Q: What is the target, and where does the binder sit?

A: The target is the transcriptional repressor AdcR from Actinoalloteichus. The binder, a nanobody, lies across a helical surface that mixes hydrophobic and charged side chains. All structures and binding changes here are computed predictions, not measurements.

Q: Here is the target sequence: MHDETDEVCAVTASMLGIEQGPVSSAIVRVARAHKLLAGSLLTRLGLYPGQEIVLMLLAESGSTSQRDLVNRLGIHPSTVTKTVQRLERAGFICRTRSSRDARVMLVELTEAGSGLLDRLHGVWAELEEQTVAGLSGAERAELLSLLERLERSISTAPAARPSVARSG

And here is the starting nanobody: QVQLQESGGGLVQPGGSLRLSCAASGSTFRIHNMGWYRQVPGKERELVATISGSGSTIFADSARGRFTISRGNAKNTVYLQMNNLKPEDTAVYYCWSQLPLYVGGPTWGQGTQVTVSS

Structure prediction before any mutation:
């Protein structure tokens, strides 16, 4: 048995993933293409991917602390910090001290930032249309159903759950 | 975080109608994709219908032509009007919400039972 050659191929994950996982490979390629398309559309508004989410959350919450943004977005704190700094430099948000606690810095939309939110509706509509333009209405429904089933399967898989830290 | 509360389920005879409502908390409702899924015990949850923030809709084949979906942005509510109900439509119906561009997973309601019995 000459398993050593097979083991070397298995260790080269990009080769193995491409050949052993056609659905997994397709997910990666579609996600990348979709993200690039979304980024292209967002740059017409002067936004990078990730910045729009902060703007939308601030529209929902009004003034909020940067810590609350991190907690609500559920993404890496350094990503939120960088995003807030870039939006502030671009004039779309501002930071002010809380009147209730001067140690707390609140983040809120400027008028320029609020103006971008209306245009984001157009971006989402265009992104969706370009993404599914080659599909019929029935195919769009089937695709959405299959994607949601895949997501559920992945999210509930035993390997997706952290090992239980024994508390005592 | 958006929280979803369904209402409008119940018992109905075949051929009848029901209107499900899903009230959403949160000011970003207008940009969320909203929708309805259903689940029969022992089976996977399946799509019924979705509606985007811009009003575009997707219907599963089983729902197309019989169900309509709409959203009332002033009330942060999405509606599923179900007509000509069949015993096969018996399920727990879940409201579903997803913020565009993949920040976090979707949010699900707790579900409302729809029973169509002859």
């Amino acid at each position: 048995m000459h398993d050593e050659t097979d083991e070397v191929c298995a260790v080269t994950a990009s080769m193995l993933g491409i050949e052993q996982g056609p659905v997994s490979s397709a997910i990666v390629r579609v996600a990348r293409a979709h993200k690039l398309l979304a980024g292209s559309l967002l740059t017409r508004l002067g936004l990078y991917p990730g910045q729009e989410i902060v703007l939308m959350l601030l529209a929902e919450s009004g003034s909020t602390s940067q810590r609350d943004l991190v907690n609500r977005l559920g993404i890496h704190p350094s990503t939120v910090t960088k995003t807030v700094q870039r939006l502030e430099r671009a004039g779309f948000i501002c930071r002010t001290r809380s009147s209730r606690d001067a140690r707390v810095m609140l983040v809120e939309l400027t008028e320029a930032g609020s103006g971008l939110l209306d245009r984001l509706h157009g971006v989402w509509a265009e992104l969706e249309e370009q993404t599914v333009a080659g599909l019929s209405g029935a195919e769009r429904a089937e695709l959405l159903s299959l994607l949601e089933r895949l997501e559920r399967s992945i999210s509930t898989a035993p390997a997706a759950r952290p090992s239980v830290a024994r508390s005592g | 975080q958006v929280q979803l509360q369904e209402s409008g389920g119940g018992l109905v005879q075949p051929g009848g109608s029901l209107r499900l409502s899903c009230a959403a908390s949160g000011s970003t409702f207008r940009i969320h994709n909203m929708g309805w899924y259903r689940q029969v015990p022992g089976k996977e949850r399946e799509l019924v219908a979705t509606i985007s923030g811009s009003g575009s809709t997707i219907f599963a084949d089983s729902a197309r032509g019989r169900f309509t979906i709409s959203r009332g942005n002033a009330k942060n509510t999405v509606y599923l009007q179900m007509n000509n109900l069949k015993p096969e439509d018996t399920a727990v119906y879940y409201c579903w919400s997803q913020l565009p561009l993949y920040v976090g997973g979707p949010t699900w309601g707790q579900g409302t039972q729809v029973t169509v019995s002859s």

How do they meet?

A: With residues numbered sequentially along each chain, not by an antibody scheme, CDR1 lies against target A59, E60, M56, H121 and W124. CDR3 also reaches M56 and W124, while CDR2 and the framework cover the target helix carrying A141, L144 and E148. Each variant is compared with the working design, the best nanobody so far.

Q: What do R30L in CDR1 and L99G in CDR3 do?

A: Predicted binding is weaker, so the starting nanobody stays. Beforehand, R30 grazes target H121 and L99 rests on target M56. Glycine removes that side chain and may loosen the loop, but the variant cannot be placed reliably enough to tell.

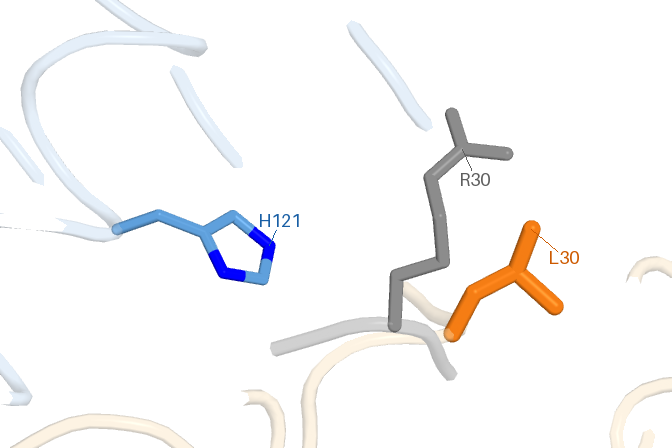
R30L near target H121, with the variant laid onto the earlier pose, the old side chain in gray, the new in orange and the target in blue. Throughout, dashed lines are the polar contacts of just the one model drawn; only those that persist from model to model count as bonds in the text.

Q: What about L101F and V103P, both in CDR3?

A: The pair is computed to be favorable, and both enter the working design. L101 touches target W124, whereas F101 spreads across target H34, W124 and L127, suggesting that the ring fills this largely hydrophobic patch better. Position 103 trades a faint contact with target I53 for one with L73. Proline may also stiffen the loop, so neither substitution can take the credit alone.

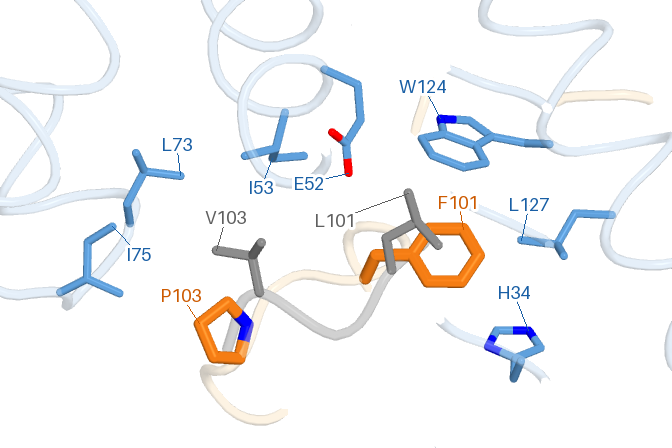
L101F and V103P with target H34, I53, L73, W124 and L127.

Q: How does R30D fare with F59I in CDR2?

A: This variant is less likely to bind, by the model, and is dropped. Before and after, position 30 only brushes target H121 and position 59 only brushes target A141, so the contacts do not explain the loss. One possibility is that aspartate is unwelcome in a loop lying against the target's acidic E60.

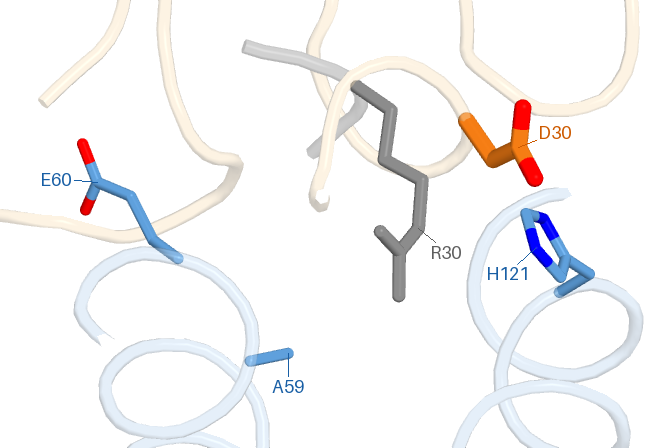
R30D with target A59, E60 and H121.

Q: And I31F in CDR1 with S54Y in CDR2?

A: Together they are predicted to stabilize the complex, and both are kept. In the working design I31 contacts target M56 and H121, and F31 adds L117 and W124. S54 hardly reaches target A125, while Y54 lies against both W124 and A125. The larger rings plausibly bury more nonpolar surface, though this variant does not separate their contributions.

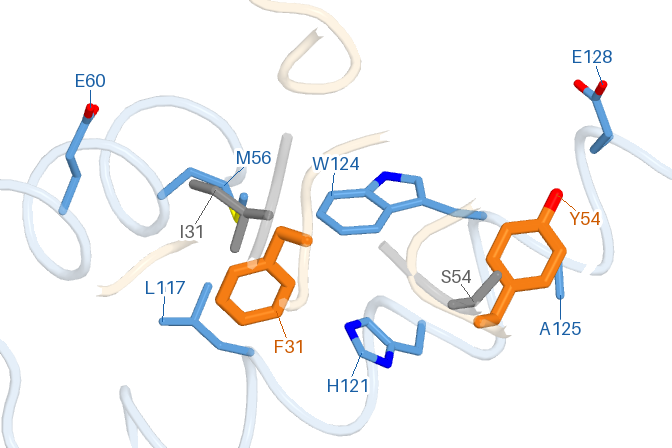
I31F and S54Y with target M56, L117, H121, W124 and A125.

Q: What happens with F31R and Y54S?

A: Predicted binding is much weaker, and the working design stands. R31 keeps target L117 and forms a salt bridge with target D118, but gives up M56, H121 and W124. S54 has no lasting contact where tyrosine met target W124 and A125. Binder L99 picks up target E60, yet the new interactions apparently fall well short of replacing the aromatic packing.

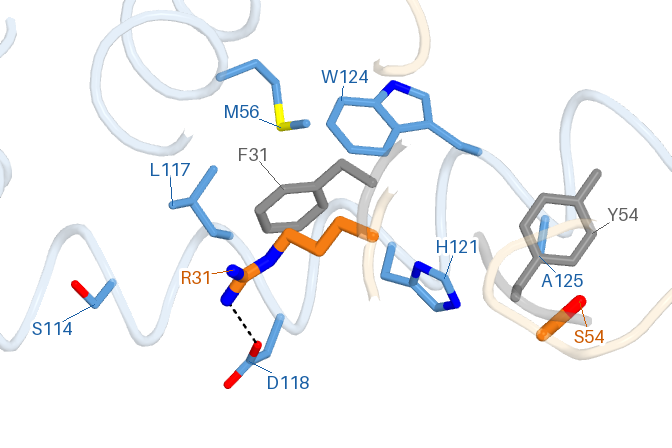
F31R and Y54S with target M56, L117, D118, H121, W124 and A125.

Q: What about Y54Q with Y102K in CDR3?

A: Predicted binding is about the same, so neither is adopted. Q54 loses target W124 but keeps A125 and hydrogen-bonds to the side chain and backbone of H121. Y102 sits against target I53 and L57, whereas K102 keeps L57 and forms a salt bridge with E60. Polar contacts may make up for lost packing at each position, or the substitutions may offset each other.

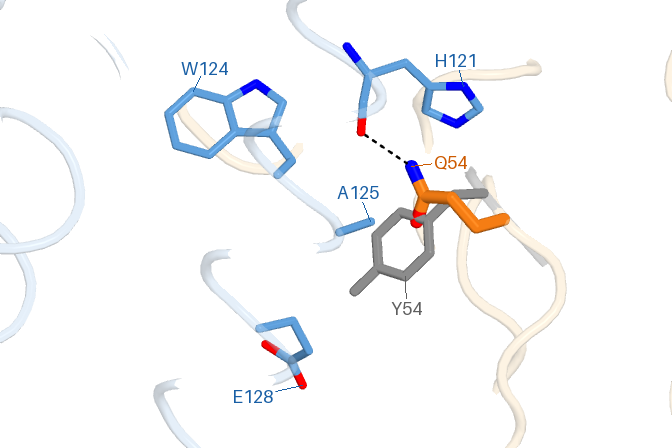
Y54Q with target H121, W124, A125 and E128.

Q: And if Y102K comes with I58V in CDR2?

A: That combination is computed to be unfavorable and is set aside. I58 touches target A141 and L144, but the shorter valine reaches only A141. This time K102 finds no stable partner to replace target I53 and L57, and binder S27 loses its hydrogen bond to the backbone of target A59. Because the lysine behaves differently here, the loss cannot be pinned on valine alone.

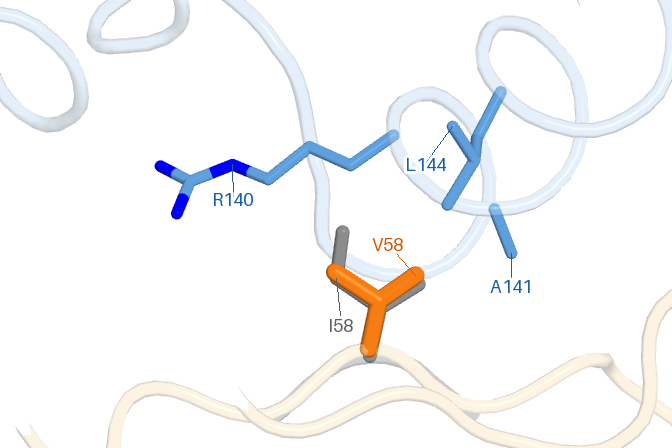
I58V with target R140, A141 and L144.

Q: What do the reversions Y54S and F101L do?

A: They leave predicted binding essentially unchanged, and the working design keeps both rings. S54 only skims target H121 and A125. L101 loses target H34 but holds W124 and L127, while binder I58 gains target R140. This suggests that neither ring is indispensable in this background, although each arrived in a favorable pair.

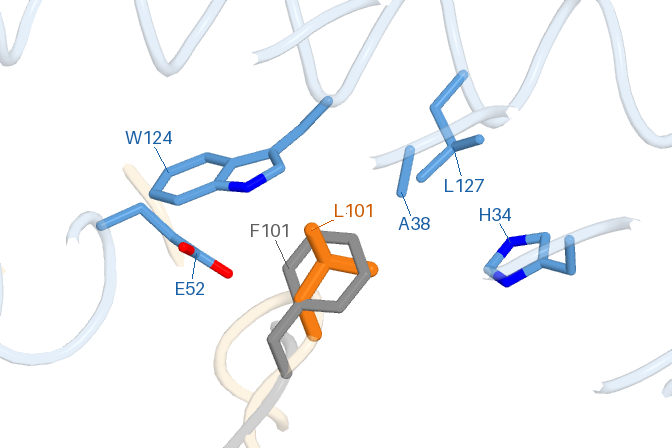
F101L with target H34, W124 and L127.

Q: How about F31I with Y102D?

A: These are predicted to destabilize the complex greatly and are not kept. Of the target residues around F31, isoleucine retains only H121, and D102 lets go of target I53 and L57. The nanobody shifts: its F101 leaves target H34 and meets I53 and M56, its L99 loses M56, and its S27 loses the bond to A59. A smaller side chain at 31 and a negative charge beside hydrophobic residues could both contribute.

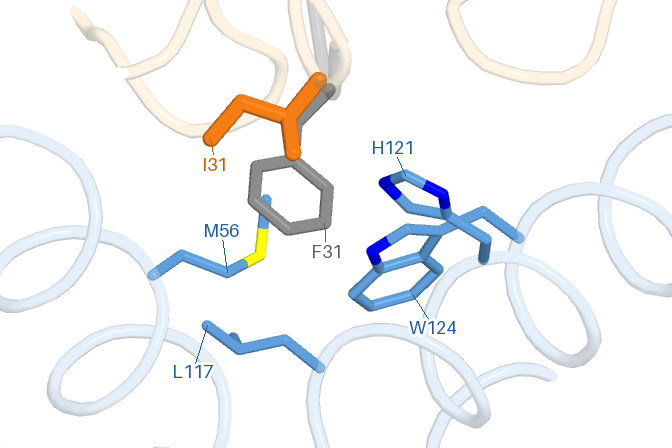
F31I with target M56, L117, H121 and W124.

Q: What comes of M34L in CDR1 with Y54S?

A: By the model, the variant is about as likely to bind, so the working design is retained. Binder position 34 makes no persistent target contact with either side chain. S54 again swaps packing against target W124 and A125 for glancing contact with H121 and A125, and binder I58 gains target R140. Tyrosine at 54 again looks dispensable, which points toward F31R as the likelier cause of the large loss when it accompanies Y54S.

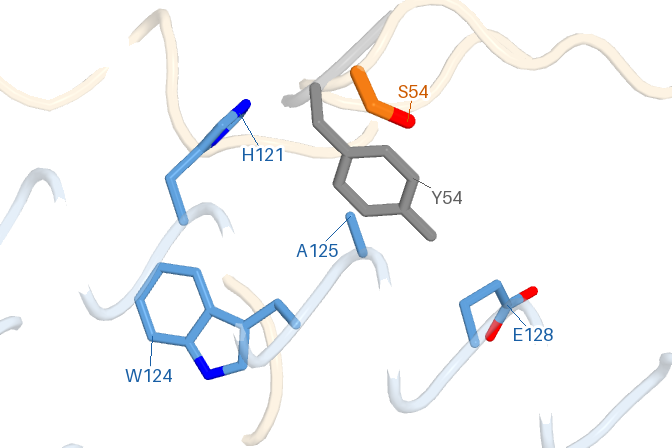
Y54S with target H121, W124, A125 and E128.

Q: What about R30Y with S56G in CDR2?

A: The pair is computed to be roughly neutral and is not carried forward. In the current working design, R30 has a salt bridge with target D118 and a backbone hydrogen bond to H121. Y30 keeps that backbone bond, adds another to target E60, hydrogen-bonds to D118 and leans on L117 and H121. G56 loses a marginal contact with target E129.

Nearby, the backbones of binder T28 and F31 bond to target E60 and F31 reaches target L120, while binder S27 and T28 release target A59. The gains and losses seem to balance.

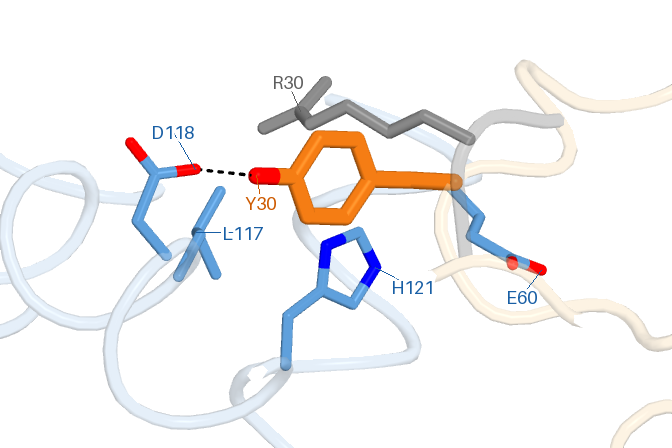
R30Y with target E60, L117, D118 and H121.

Q: And F31R with Y102L?

A: Predicted binding is weaker, so both are discarded. R31 touches and hydrogen-bonds to target H121 but loses M56, L117 and W124. L102 only grazes target I53 and L73, where tyrosine rested on I53 and L57. The pose moves, bringing binder T28 and F29 into new contacts with target E60 and binder F101 onto M56, while CDR1 loses its hold on target A59 and D118. Reduced packing at both substituted positions is a plausible cause.

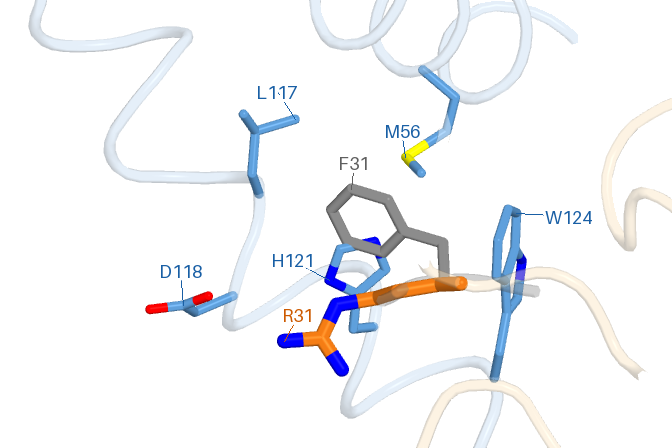
F31R with target M56, L117, D118, H121 and W124.

Q: What do T28K and R30V, both in CDR1, do?

A: Predicted binding is stronger, and both join the working design. T28 lies against target A59 and E60, whereas K28 stays on E60 and adds a backbone-to-backbone hydrogen bond with it. V30 gives up the salt bridge with target D118, keeps the backbone bond to H121, and both touches E60 and bonds to it through its backbone.

Binder H32 also gains a hydrogen bond to target E60, and F31 reaches target L120, although binder S27 loses A59 and L99 loses M56. The loop seems to settle around E60. R30Y with S56G gives similar bonds without a gain, however, so these bonds are probably not the whole explanation.

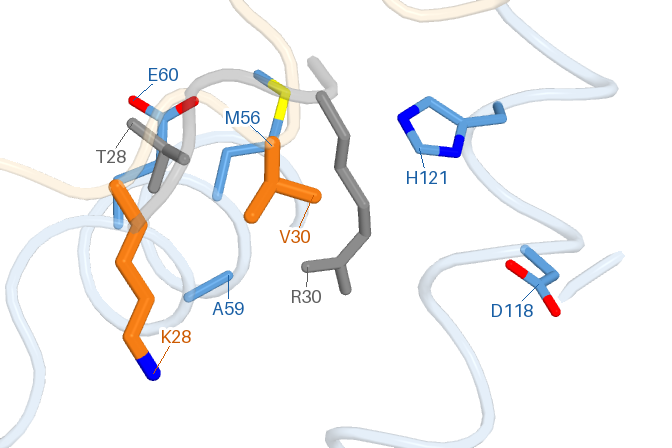
T28K and R30V with target A59, E60, D118 and H121.

Q: How do K28R and F31H fare?

A: They are predicted to destabilize the complex, and the working design stays. R28 bonds to the backbone of target A59 in place of E60. H31 keeps target M56, L117 and H121 and hydrogen-bonds to H121, but loses L120, W124 and the backbone bond to E60. Binder Y102 and P103 also lose target R72 and L73, respectively. The smaller, more polar ring may fit less well, though the change at 28 could matter too.

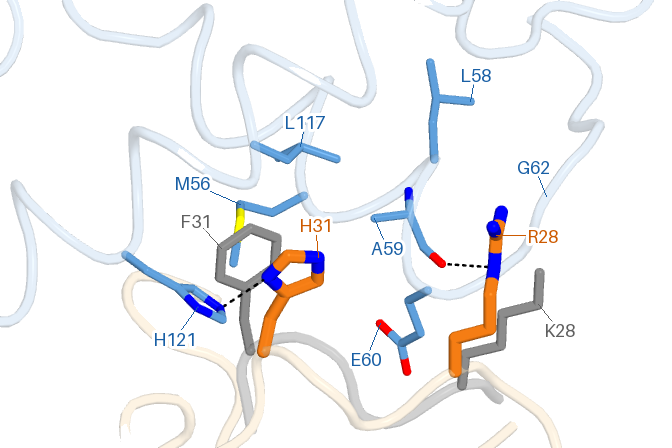
F31H and K28R with target M56, A59, E60, L117 and H121.

Q: What about I58S with L99V?

A: The variant is far less likely to bind, by the model, and is dropped. In the working design, I58 rests on target A141, and L99 lightly touches target I53, L57 and E60. The variant has no dependable pose, so its contacts cannot explain the result. Serine may remove useful hydrophobic surface, and the branched valine may reshape CDR3.

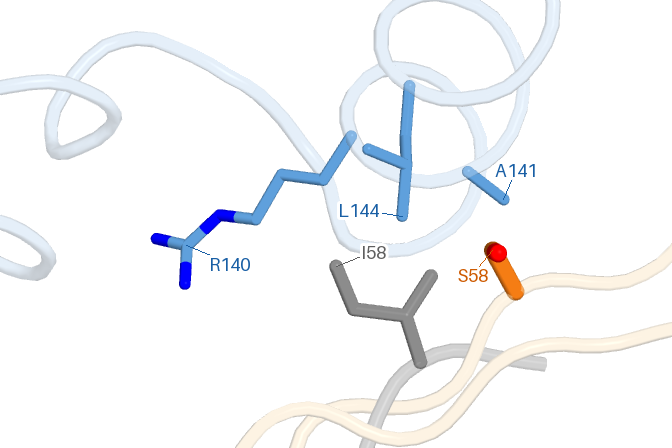
I58S with target R140, A141 and L144.

Q: Which design comes out best overall?

A: The one carrying T28K, R30V, I31F, S54Y, L101F and V103P. Its predicted binding is much stronger than the starting nanobody's, with moderate confidence in the modelled interface.

Its sequence is: QVQLQESGGGLVQPGGSLRLSCAASGSKFVFHNMGWYRQVPGKERELVATISGYGSTIFADSARGRFTISRGNAKNTVYLQMNNLKPEDTAVYYCWSQLPFYPGGPTWGQGTQVTVSS

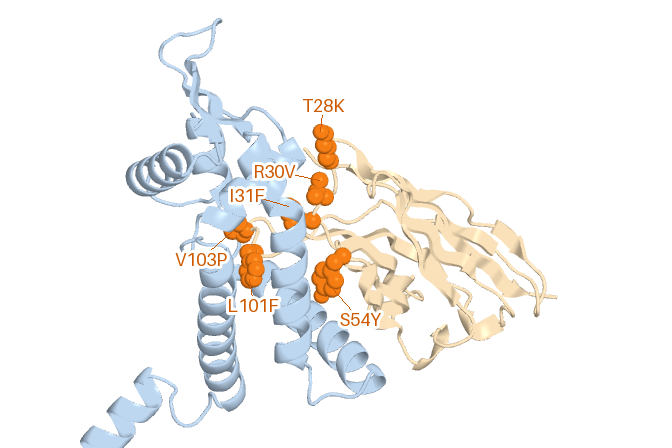
The whole final complex, with the target in pale blue, the binder in pale orange and side chains that differ from the start as orange spheres.

Q: What does this target want from a binder?

A: Substitutions come in pairs, so preferences at single positions are inferences. The predictions most consistently favor phenylalanine at binder position 31, against target M56, L117, L120, H121 and W124. Around it, they favor K28 with V30, in a loop whose backbone bonds to target E60 and H121.

In CDR3 they favor a hydrophobic residue at 101, phenylalanine or leucine, against target W124 and L127, alongside P103 near target L73. Y102 covers target L57, and lysine there is tolerated only in the variant where it reaches E60. Binder I58 and L47 supply hydrophobic contact on the helix bearing target A141 and L144, while position 54 accepts tyrosine, glutamine or serine.

The predictions disfavor variants with arginine, histidine or isoleucine at 31, aspartate at 30 or 102, or smaller side chains at 58 or 99. On the whole, they favor preserving the packing around binder F31 over trading it for a new salt bridge or hydrogen bond.